Mutations in an antibody Fv against a helix-turn-helix type 11 domain-containing protein

The target was a helix-turn-helix type 11 domain-containing protein with the sequence: MVKKEVEGAIFKYIKDSSPRPVSTKEIAETLKIAWHTADRYCLKLQLQKKVGCFTIGKATAWYAAK

The starting Fv, numbered sequentially along each chain, was: VH: QVQLQESGPGLVKPSETLSLTCTVSGGSVSNDDDDWGWIRQPPGKGLEWIGSILGGILIEYNPSLKSRVTISVDTSKNQFSLKMNSMTAADTAVYYCARSGDLDVDSGKPPYFGPYDYWGQGTLVTVSS VL: QSALTQPPSVSGAPGQRVAISCTGSSASIGPYNPVHWYQQLPRTAPKLLIYGNSDRFSGVPDRFSGSQSGTSASLVITGLQPEDEADYFCQSFDESLKSVVFGTGTKVTVL

Backbone model:
């Protein structure tokens, strides 16, 4: 599996969970990747304007843009 | 084939700023899947990651160096650069630029950073009065 | 101090097997923190040998192999050759330090 496929799987999971936003922890546990990996790809997707986020307590929740 | 070449001064005075540039050929610094890093090695010692930029947009730093390090990209010149403030003798090292491409990991999922499959030849930076 | 510890040196005669350990922690080596291995010949840049614990990089002989178990990883060189005399470094990402980390390095001497 290449890095591009990991990023794509993260984005697909966020999209498929719509309208429910998903936490970084949920993404990491579901896709069986490091929390840091999930966090960094979500931020990259946000910088590309593909996802948004908001904070619930200390956790970040991600959702598909548009 | 991707090639990387470091350039910059070999001598820096204490308290001054180091400025290095990595020129990339055979690939693009803005490639969405590539991670471009700076790594240093004090003479006779091990390797220390300074920071990396992923996809030309997401920059990460070694937290122990973050307060004095800036990495930037110039896509028009196909270059990425390192600035490190407040240099001391402890910063004397060979400085490498390196790329991590989109390698296929057969037994699992690739990490976000690395591995670094192409390296520049390195440039020695001496911090001395 | 390094997050990844390696023996300072190992040695073997030509044709023998040597193993290099890379010892980390649950933050640096585990199911989601793969280990990569680099060879550094004298006065040269490191070269990638093994990535993702066990995948050989292009052009690397199959006498180089890697594995990971628990919080440790191992690089094995079989059929040791004189040109294998070099420094070897492991690398991972440490979740506690939030940094790419390299091992302390191992000098392989061919006797």
């Amino acid at each position: 599996m290449v890095k591009k496929e990991v990023e794509g799987a993260i984005f697909k999971y966020i999209k498929d969970s719509s309208p429910r936003p998903v936490s970084t922890k949920e993404i990491a546990e579901t896709l069986k990747i490091a929390w840091h990996t999930a966090d960094r790809y979500c931020l990259k997707l946000q910088l590309q304007k593909k996802v948004g986020c908001f904070t619930i307590g200390k956790a970040t929740a991600w959702y598909a843009a548009k | 084939q991707v090639q990387l070449q470091e350039s910059g001064p070999g001598l820096v005075k204490p308290s001054e700023t180091l400025s290095l540039t990595c020129t990339v050929s055979g690939g693009s610094v803005s490639n969405d899947d590539d991670d471009w890093g700076w790594i240093r090695q004090p003479p006779g010692k091990g390797l220390e990651w300074i920071g990396s930029i992923l996809g030309g947009i997401l920059i990460e730093y070694n937290p122990s160096l973050k307060s004095r390090v800036t990495i930037s990209v110039d896509t028009s010149k196909n270059q990425f650069s390192l600035k490190m403030n407040s240099m001391t003798a402890a910063d004397t090292a060979v400085y490498y630029c390196a790329r991590s491409g989109d390698l296929d990991v057969d037994s699992g999922k690739p990490p976000y950073f690395g591995p670094y499959d192409y390296w520049g030849q390195g440039t020695l930076v001496t911090v001395s009065s | 101090q390094s997050a990844l510890t390696q023996p300072p040196s190992v040695s073997g005669a030509p044709g023998q097997r040597v193993a290099i350990s890379c010892t980390g922690s649950s933050a640096s080596i585990g199911p989601y923190n793969p280990v990569h291995w680099y060879q550094q010949l004298p006065r040269t840049a490191p070269k990638l040998l093994i990535y993702g614990n066990s995948d050989r990089f292009s052009g690397v002989p199959d006498r180089f192999s890697g594995s990971q178990s628990g919080t440790s990883a191992s690089l094995v060189i079989t059929g040791l050759q004189p040109e294998d005399e070099a420094d070897y470094f492991c690398q991972s990402f440490d979740e506690s330090l939030k940094s790419v980390v390299f091992g302390t390095g191992t000098k392989v001497t061919v006797l």

All structures and binding effects described here were predicted by a model, and none is an experimental finding.

The first variant, VH Asp104Tyr, replaced a CDR-H3 aspartate that hydrogen-bonded to the backbone of target Met1 and lay against Val2. It was predicted to bind about as well as the starting design, which was retained. The tyrosine rested on both target residues without the hydrogen bond, so added nonpolar contact may have offset the lost polar one.

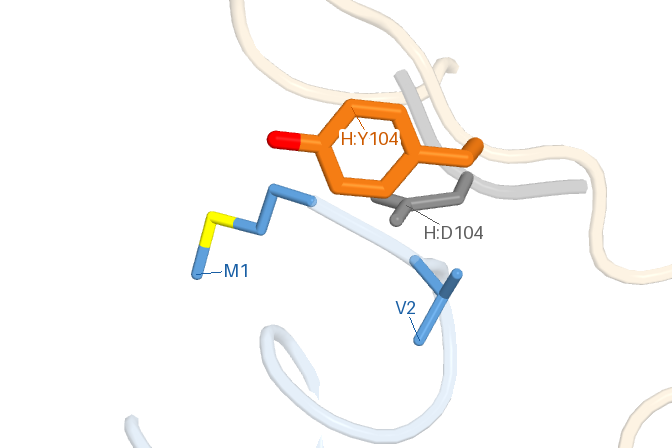
VH Asp104Tyr is shown with the old side chain in gray, the new one in orange, and target Met1 and Val2 in blue. Throughout, dashed lines are the polar contacts of just the one model drawn; the text follows the consensus of the predictions, so the two can differ.

VH Lys109Glu reversed the charge of a CDR-H3 residue that touched target Met1 and Ile33 and hydrogen-bonded to the Leu31 backbone. The calculation favored this variant, and it became the best design so far. The glutamate contacted target Ile33 and Thr37, hydrogen-bonding to Thr37 and the Ala34 backbone. Elsewhere, VH Asp33 gained a salt bridge to target Lys4, VH Leu54 loosened from target Lys44, and VH Gly114 lost its backbone hydrogen bond to target Lys3. A hydrogen-bond acceptor probably suited this site near the start of a target helix.

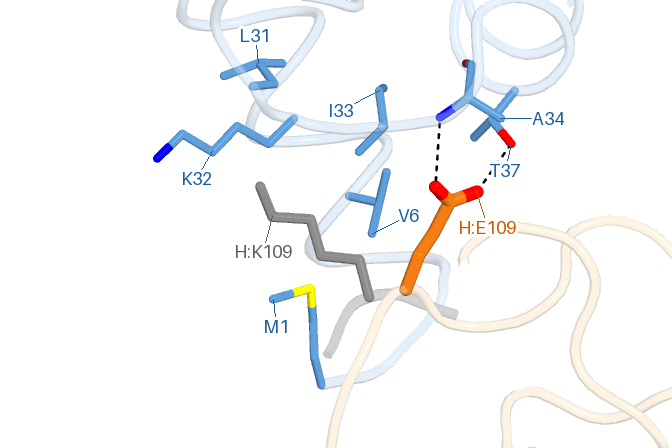
VH Lys109Glu is shown with target residues including Leu31, Ile33, Ala34 and Thr37.

VH Asp35Lys altered a CDR-H1 aspartate that formed a salt bridge with target Lys3. By the model, the variant was far less likely to bind, and it was discarded. No reliable bound arrangement was obtained, although repulsion between the two lysines was a plausible contributor.

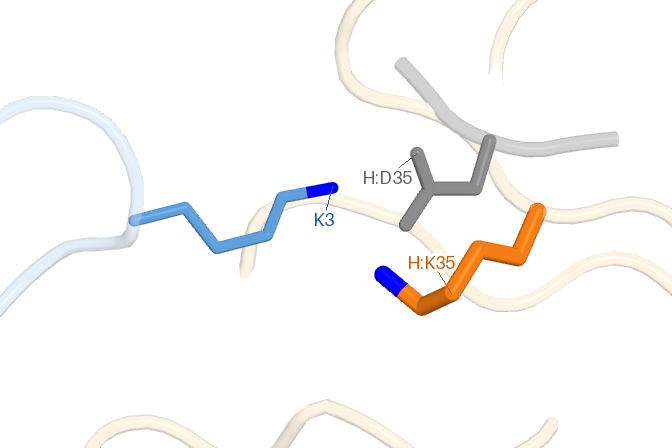
VH Asp35Lys is shown beside target Lys3.

VH Asp104Glu + VH Pro110Trp changed the aspartate beside target Met1 and Val2, and a CDR-H3 proline nestled against target Met1, Val2, Lys3 and Val6. The pair was predicted to bind worse and was not kept. The glutamate only grazed the target, and the tryptophan retained just Val6. VH Asp32 also lost its salt bridge to target Lys44 and its hydrogen bond to Gln48, while the backbones of VH Ser100 and Gly101 gained hydrogen bonds to target Lys3. The larger side chains probably spoiled the fit around the target's N-terminus.

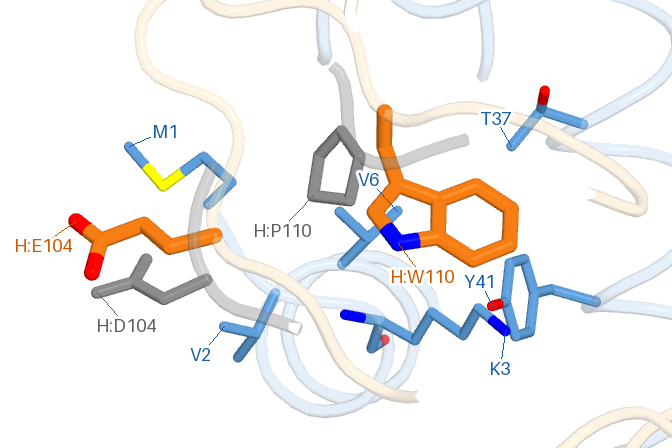
VH Asp104Glu + VH Pro110Trp is shown with target residues including Met1, Val2, Lys3 and Val6.

In VH Asp32Gln + VH Ile57Met, the original CDR-H1 aspartate bonded to target Lys44 and Gln48 while lying near the like charge of Glu7. The CDR-H2 isoleucine rested on target Leu47 and Gln48. This variant was strongly disfavored by the calculation and was dropped. The model could not place it on the target with confidence, leaving the cause unresolved.

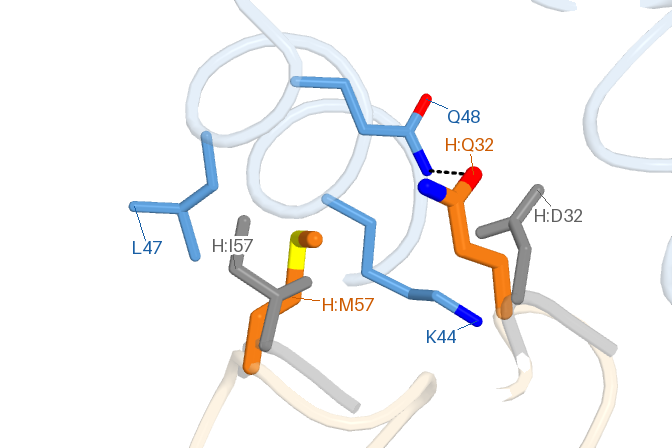
VH Asp32Gln + VH Ile57Met is shown with target Lys44, Leu47 and Gln48.

VH Asp33Gln + VH Glu109Trp replaced two acids, one paired with target Lys4 and the other engaging target Ile33, Ala34 and Thr37. The result was inferior by the score, so the best design so far stood. The glutamine traded the salt bridge for a hydrogen bond to the target Lys4 backbone, and the tryptophan lay against target Met1, Val6, Leu31 and Ile33. VH Asp32 again lost its side-chain bonds to target Lys44 and Gln48. The added hydrophobic contact may not have repaid the glutamate's hydrogen bonds, though neither mutation was tested alone.

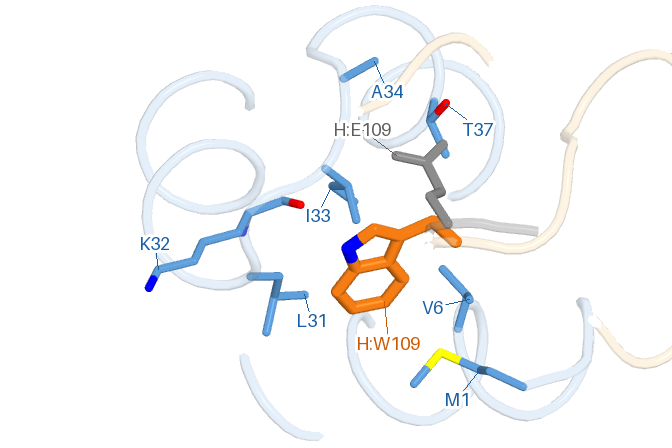
VH Glu109Trp is shown with target residues including Met1, Val6, Leu31, Ile33 and Thr37.

VH Asp33Asn + VH Leu54Ala neutralized the partner of target Lys4 and shortened a CDR-H2 leucine that only brushed target Lys44. The variant was predicted to bind better, and both mutations were carried forward. The asparagine stayed against target Lys4 without a salt bridge, and the alanine remained marginal. VH Phe113 gained contact with target Arg40, and VH Gly114 recovered its backbone hydrogen bond to target Lys3. The benefit may therefore have come indirectly, through the seating of CDR-H3, and could not be assigned to either mutation.

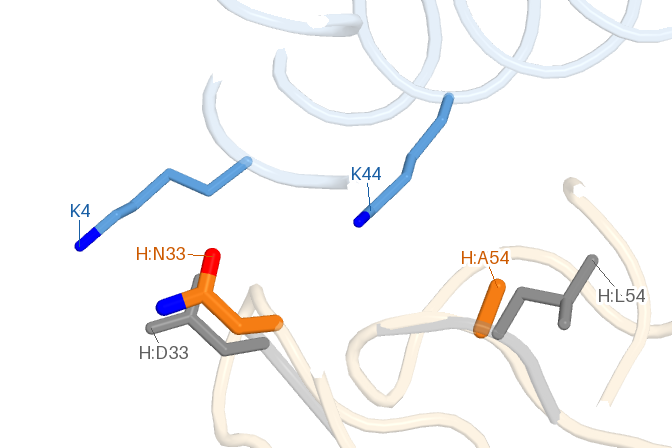
VH Asp33Asn + VH Leu54Ala is shown with target Lys4 and Lys44.

VL Phe93Ser exchanged a CDR-L3 ring lying against target His36 for a small polar side chain. The model rated it less likely to bind, and the phenylalanine was retained. The serine made no persistent target contact, and VL Glu95 lost its hydrogen bond to target His36. The ring probably both covered the histidine and helped align it with that glutamate.

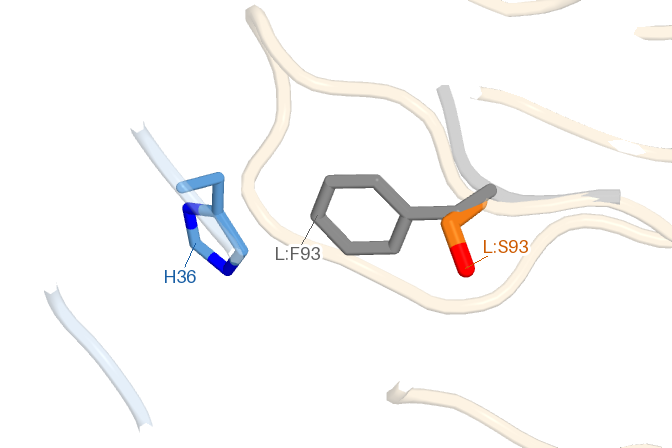
VL Phe93Ser is shown beside target His36.

VH Glu60Asp + VL Tyr32Asp shortened a CDR-H2 acid that lay along target Arg40 in a salt bridge, and replaced a CDR-L1 tyrosine touching target Ile33 and Ala34. This combination was superior by the score and became the best design so far. VH Asp60 kept the salt bridge, VL Asp32 contacted only target Ala34, and VH Tyr112 regained contact with target Thr37. The extra negative charge may have complemented a target surface rich in basic residues, but the two mutations' contributions were not separated.

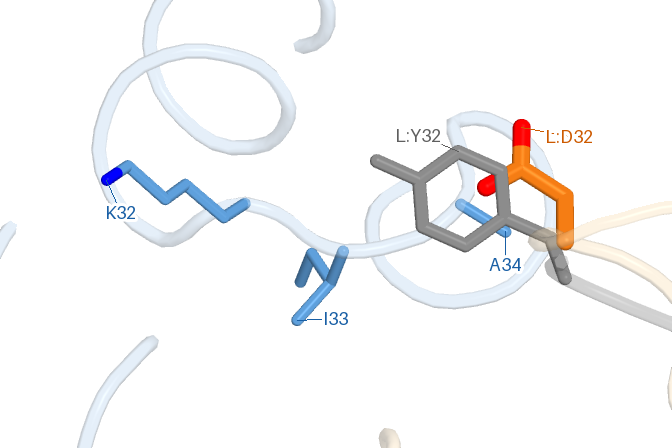
VL Tyr32Asp is shown with target Lys32, Ile33 and Ala34.

VH Gly101Pro + VL Phe93Leu altered a CDR-H3 glycine in glancing contact with target Lys3 and the ring against target His36. Predicted binding was far worse, and the pair was rejected. No dependable complex emerged. Proline could have distorted the loop, and leucine could have covered the histidine less well, but both explanations remained conjecture.

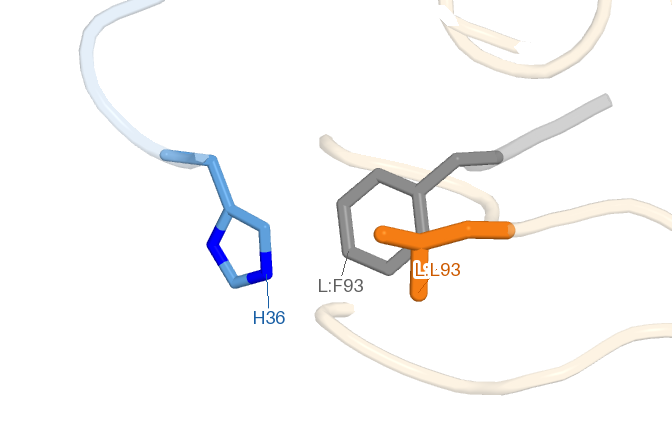
VL Phe93Leu is shown beside target His36.

VL Glu95Tyr replaced the CDR-L3 glutamate that both touched and hydrogen-bonded to target His36. The calculation disfavored it, and the glutamate stayed. The tyrosine still met the histidine but formed no hydrogen bond, and VH Tyr112 lost contact with target Thr37. This suggested that the histidine was better served by a polar partner here than by another ring.

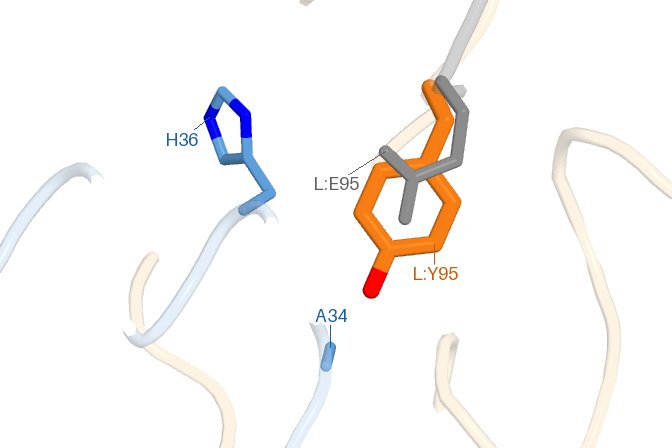
VL Glu95Tyr is shown with target Ala34 and His36.

VH Ile57Gln + VH Asp102Ser changed the isoleucine on target Leu47 and Gln48, along with a CDR-H3 aspartate that contacted target Val2 and Lys3 and hydrogen-bonded to the Lys3 and Lys4 backbone. The variant was less likely to bind, by the model, and was set aside. The glutamine scarcely reached target Leu47 and Gln48, and the serine only grazed Val2. Either loss could have mattered, since isoleucine suits a leucine neighbor and aspartate suits the exposed backbone amides at the start of a helix.

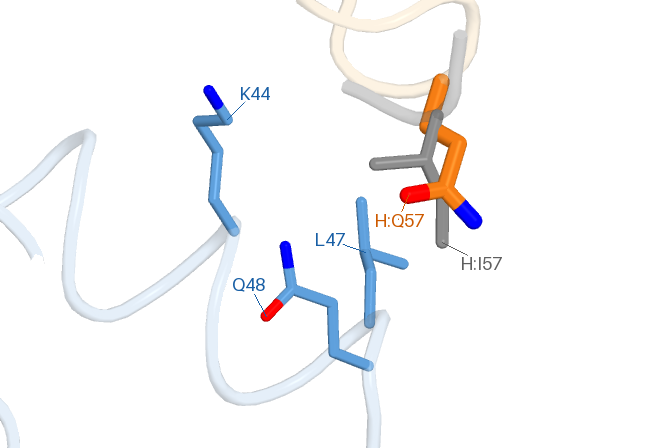
VH Ile57Gln is shown with target Lys44, Leu47 and Gln48.

VH Leu58Tyr + VH Pro111Lys replaced a CDR-H2 leucine seated among target Arg40, Leu43, Lys44 and Leu47, and a CDR-H3 proline that lightly touched target Lys3. It was far inferior by the score and was not adopted. Its placement on the target was too uncertain to reveal a cause. Crowding by the tyrosine, a looser loop and a positive charge near target Lys3 were all possible.

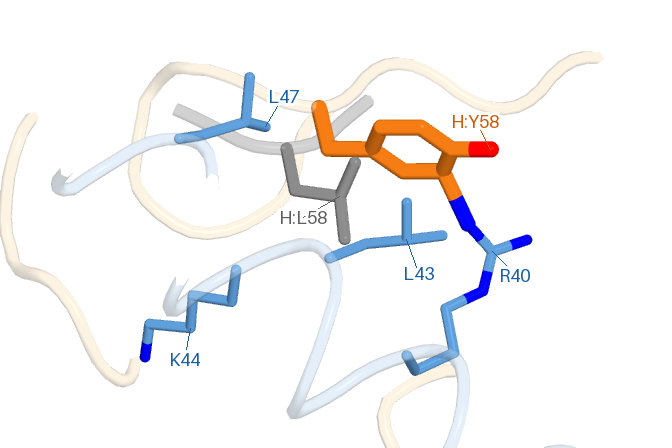
VH Leu58Tyr is shown with target Arg40, Leu43, Lys44 and Leu47.

VH Asp104Phe returned to the aspartate that bonded to the target Met1 backbone and touched Val2. The calculation neither favored nor disfavored it, and the best design so far was unchanged. Like tyrosine earlier, phenylalanine lay against both target residues without the hydrogen bond, again suggesting an even trade.

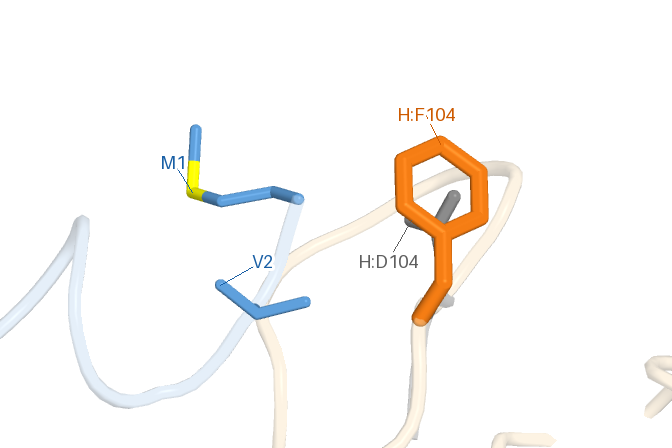
VH Asp104Phe is shown with target Met1 and Val2.

VH Asp104Glu + VL Asp32Gly lengthened the same acid beside target Met1 and Val2 and removed a side chain touching target Ala34. The variant was predicted to bind about equally well and was not carried forward. The glutamate kept the backbone hydrogen bond and contacted both Met1 and Val2, but approached the like charge of target Glu5. The glycine just brushed target Ala34 and His36. Both positions appeared tolerant, which pointed to VH Pro110Trp as the likelier cause of the earlier decline with VH Asp104Glu.

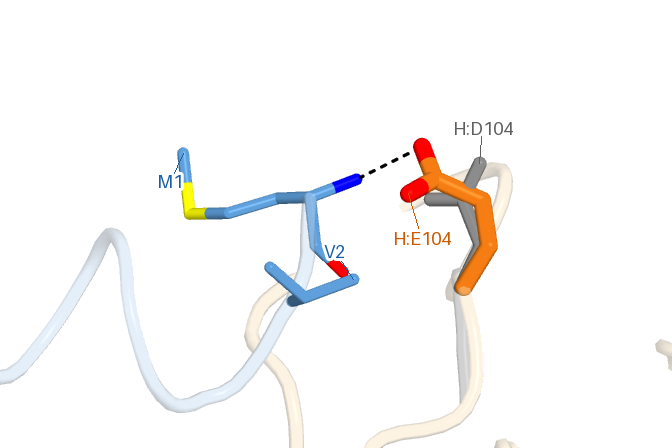
VH Asp104Glu is shown with target Met1 and Val2.

VH Asp35Thr changed the aspartate that had earlier paired with target Lys3 but had no stable target contact in the best design so far. The calculation strongly disfavored the mutation, and it was discarded. No trustworthy complex was produced, and direct contacts did not explain the result. Because lysine had also fared badly here, the aspartate may have supported the binding loops or attracted target Lys3 from a distance.

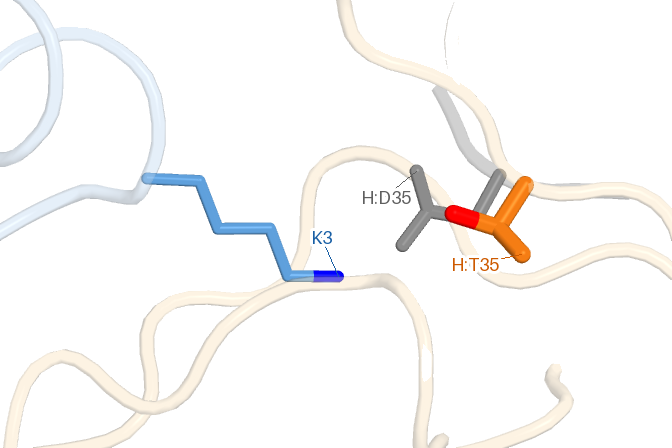
VH Asp35Thr is shown with target Lys3.

VH Asp32Lys + VL Phe93Leu reversed the charge of a residue whose backbone hydrogen-bonded to target Lys44, and again replaced the ring on target His36. By the model, this variant was far less likely to bind, and it was rejected. It could not be positioned reliably. Repulsion from target Lys44 was plausible, but VL Phe93Leu had appeared in another strongly disfavored pair, so neither mutation could be singled out.

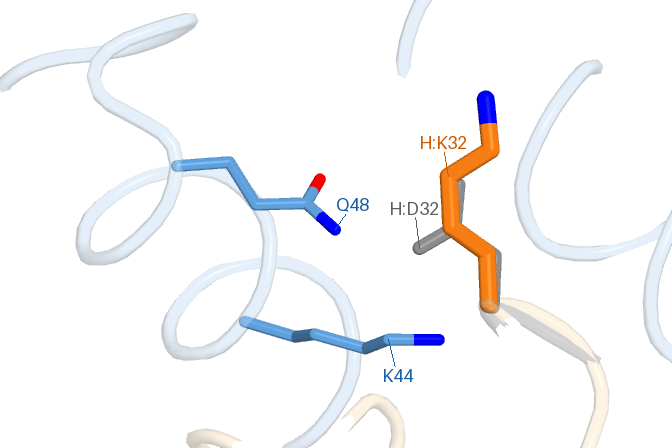
VH Asp32Lys is shown with target Lys44 and Gln48, with the variant overlaid on the earlier design's pose.

The best design overall carried VH Asp33Asn + VH Leu54Ala + VH Glu60Asp + VH Lys109Glu + VL Tyr32Asp. It was predicted to bind far better than the starting design, and its interface was modelled with confidence.

Its sequence was: VH: QVQLQESGPGLVKPSETLSLTCTVSGGSVSNDNDDWGWIRQPPGKGLEWIGSIAGGILIDYNPSLKSRVTISVDTSKNQFSLKMNSMTAADTAVYYCARSGDLDVDSGEPPYFGPYDYWGQGTLVTVSS VL: QSALTQPPSVSGAPGQRVAISCTGSSASIGPDNPVHWYQQLPRTAPKLLIYGNSDRFSGVPDRFSGSQSGTSASLVITGLQPEDEADYFCQSFDESLKSVVFGTGTKVTVL

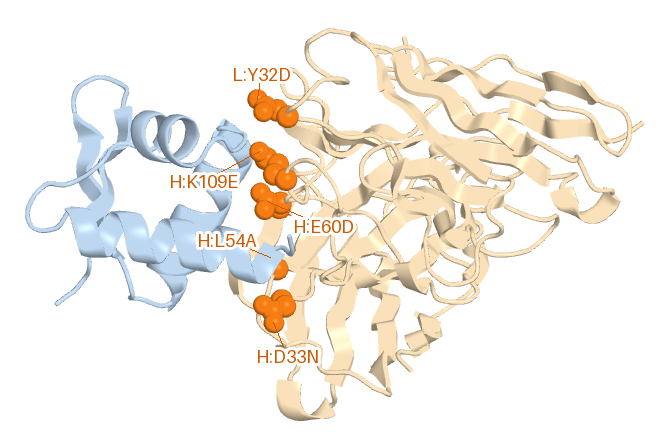
The whole final complex is shown with the target in pale blue, the binder in pale orange, and side chains that differ from the start as orange spheres.

Taken together, the predictions favored a binder that met this largely basic surface with acidic side chains and closely fitted nonpolar ones. At the target's N-terminus, the preferred design used VH Asp102 to bond to the Lys3 and Lys4 backbone, compact VH Pro110 to cover Met1, Val2, Lys3 and Val6, and VH Ser100 and the Gly114 backbone to hold Lys3. Glutamate at VH 109, accepting a hydrogen bond from target Ala34, was the only improvement traced to a single mutation. Along the target helix from His36 to Gln48, the favored arrangement had aliphatic VH Ile57 and Leu58 on target Leu47, an acid at VH 60 paired with target Arg40, and aromatic VH Tyr112 and Phe113 around the same arginine. Target His36 was best served by a ring at VL 93 together with a hydrogen-bonding glutamate at VL 95.

The calculation tolerated acidic or aromatic residues at VH 104 and, within paired mutations, asparagine at VH 33 and small residues at VH 54 and VL 32. It disfavored replacing VH Asp35 or either light-chain partner of target His36. On the weaker evidence of double mutants, it also argued against losing the acids at VH 32 and 102, adding bulky rings at VH 58, 109 or 110, and placing proline at VH 101 or lysine at VH 111.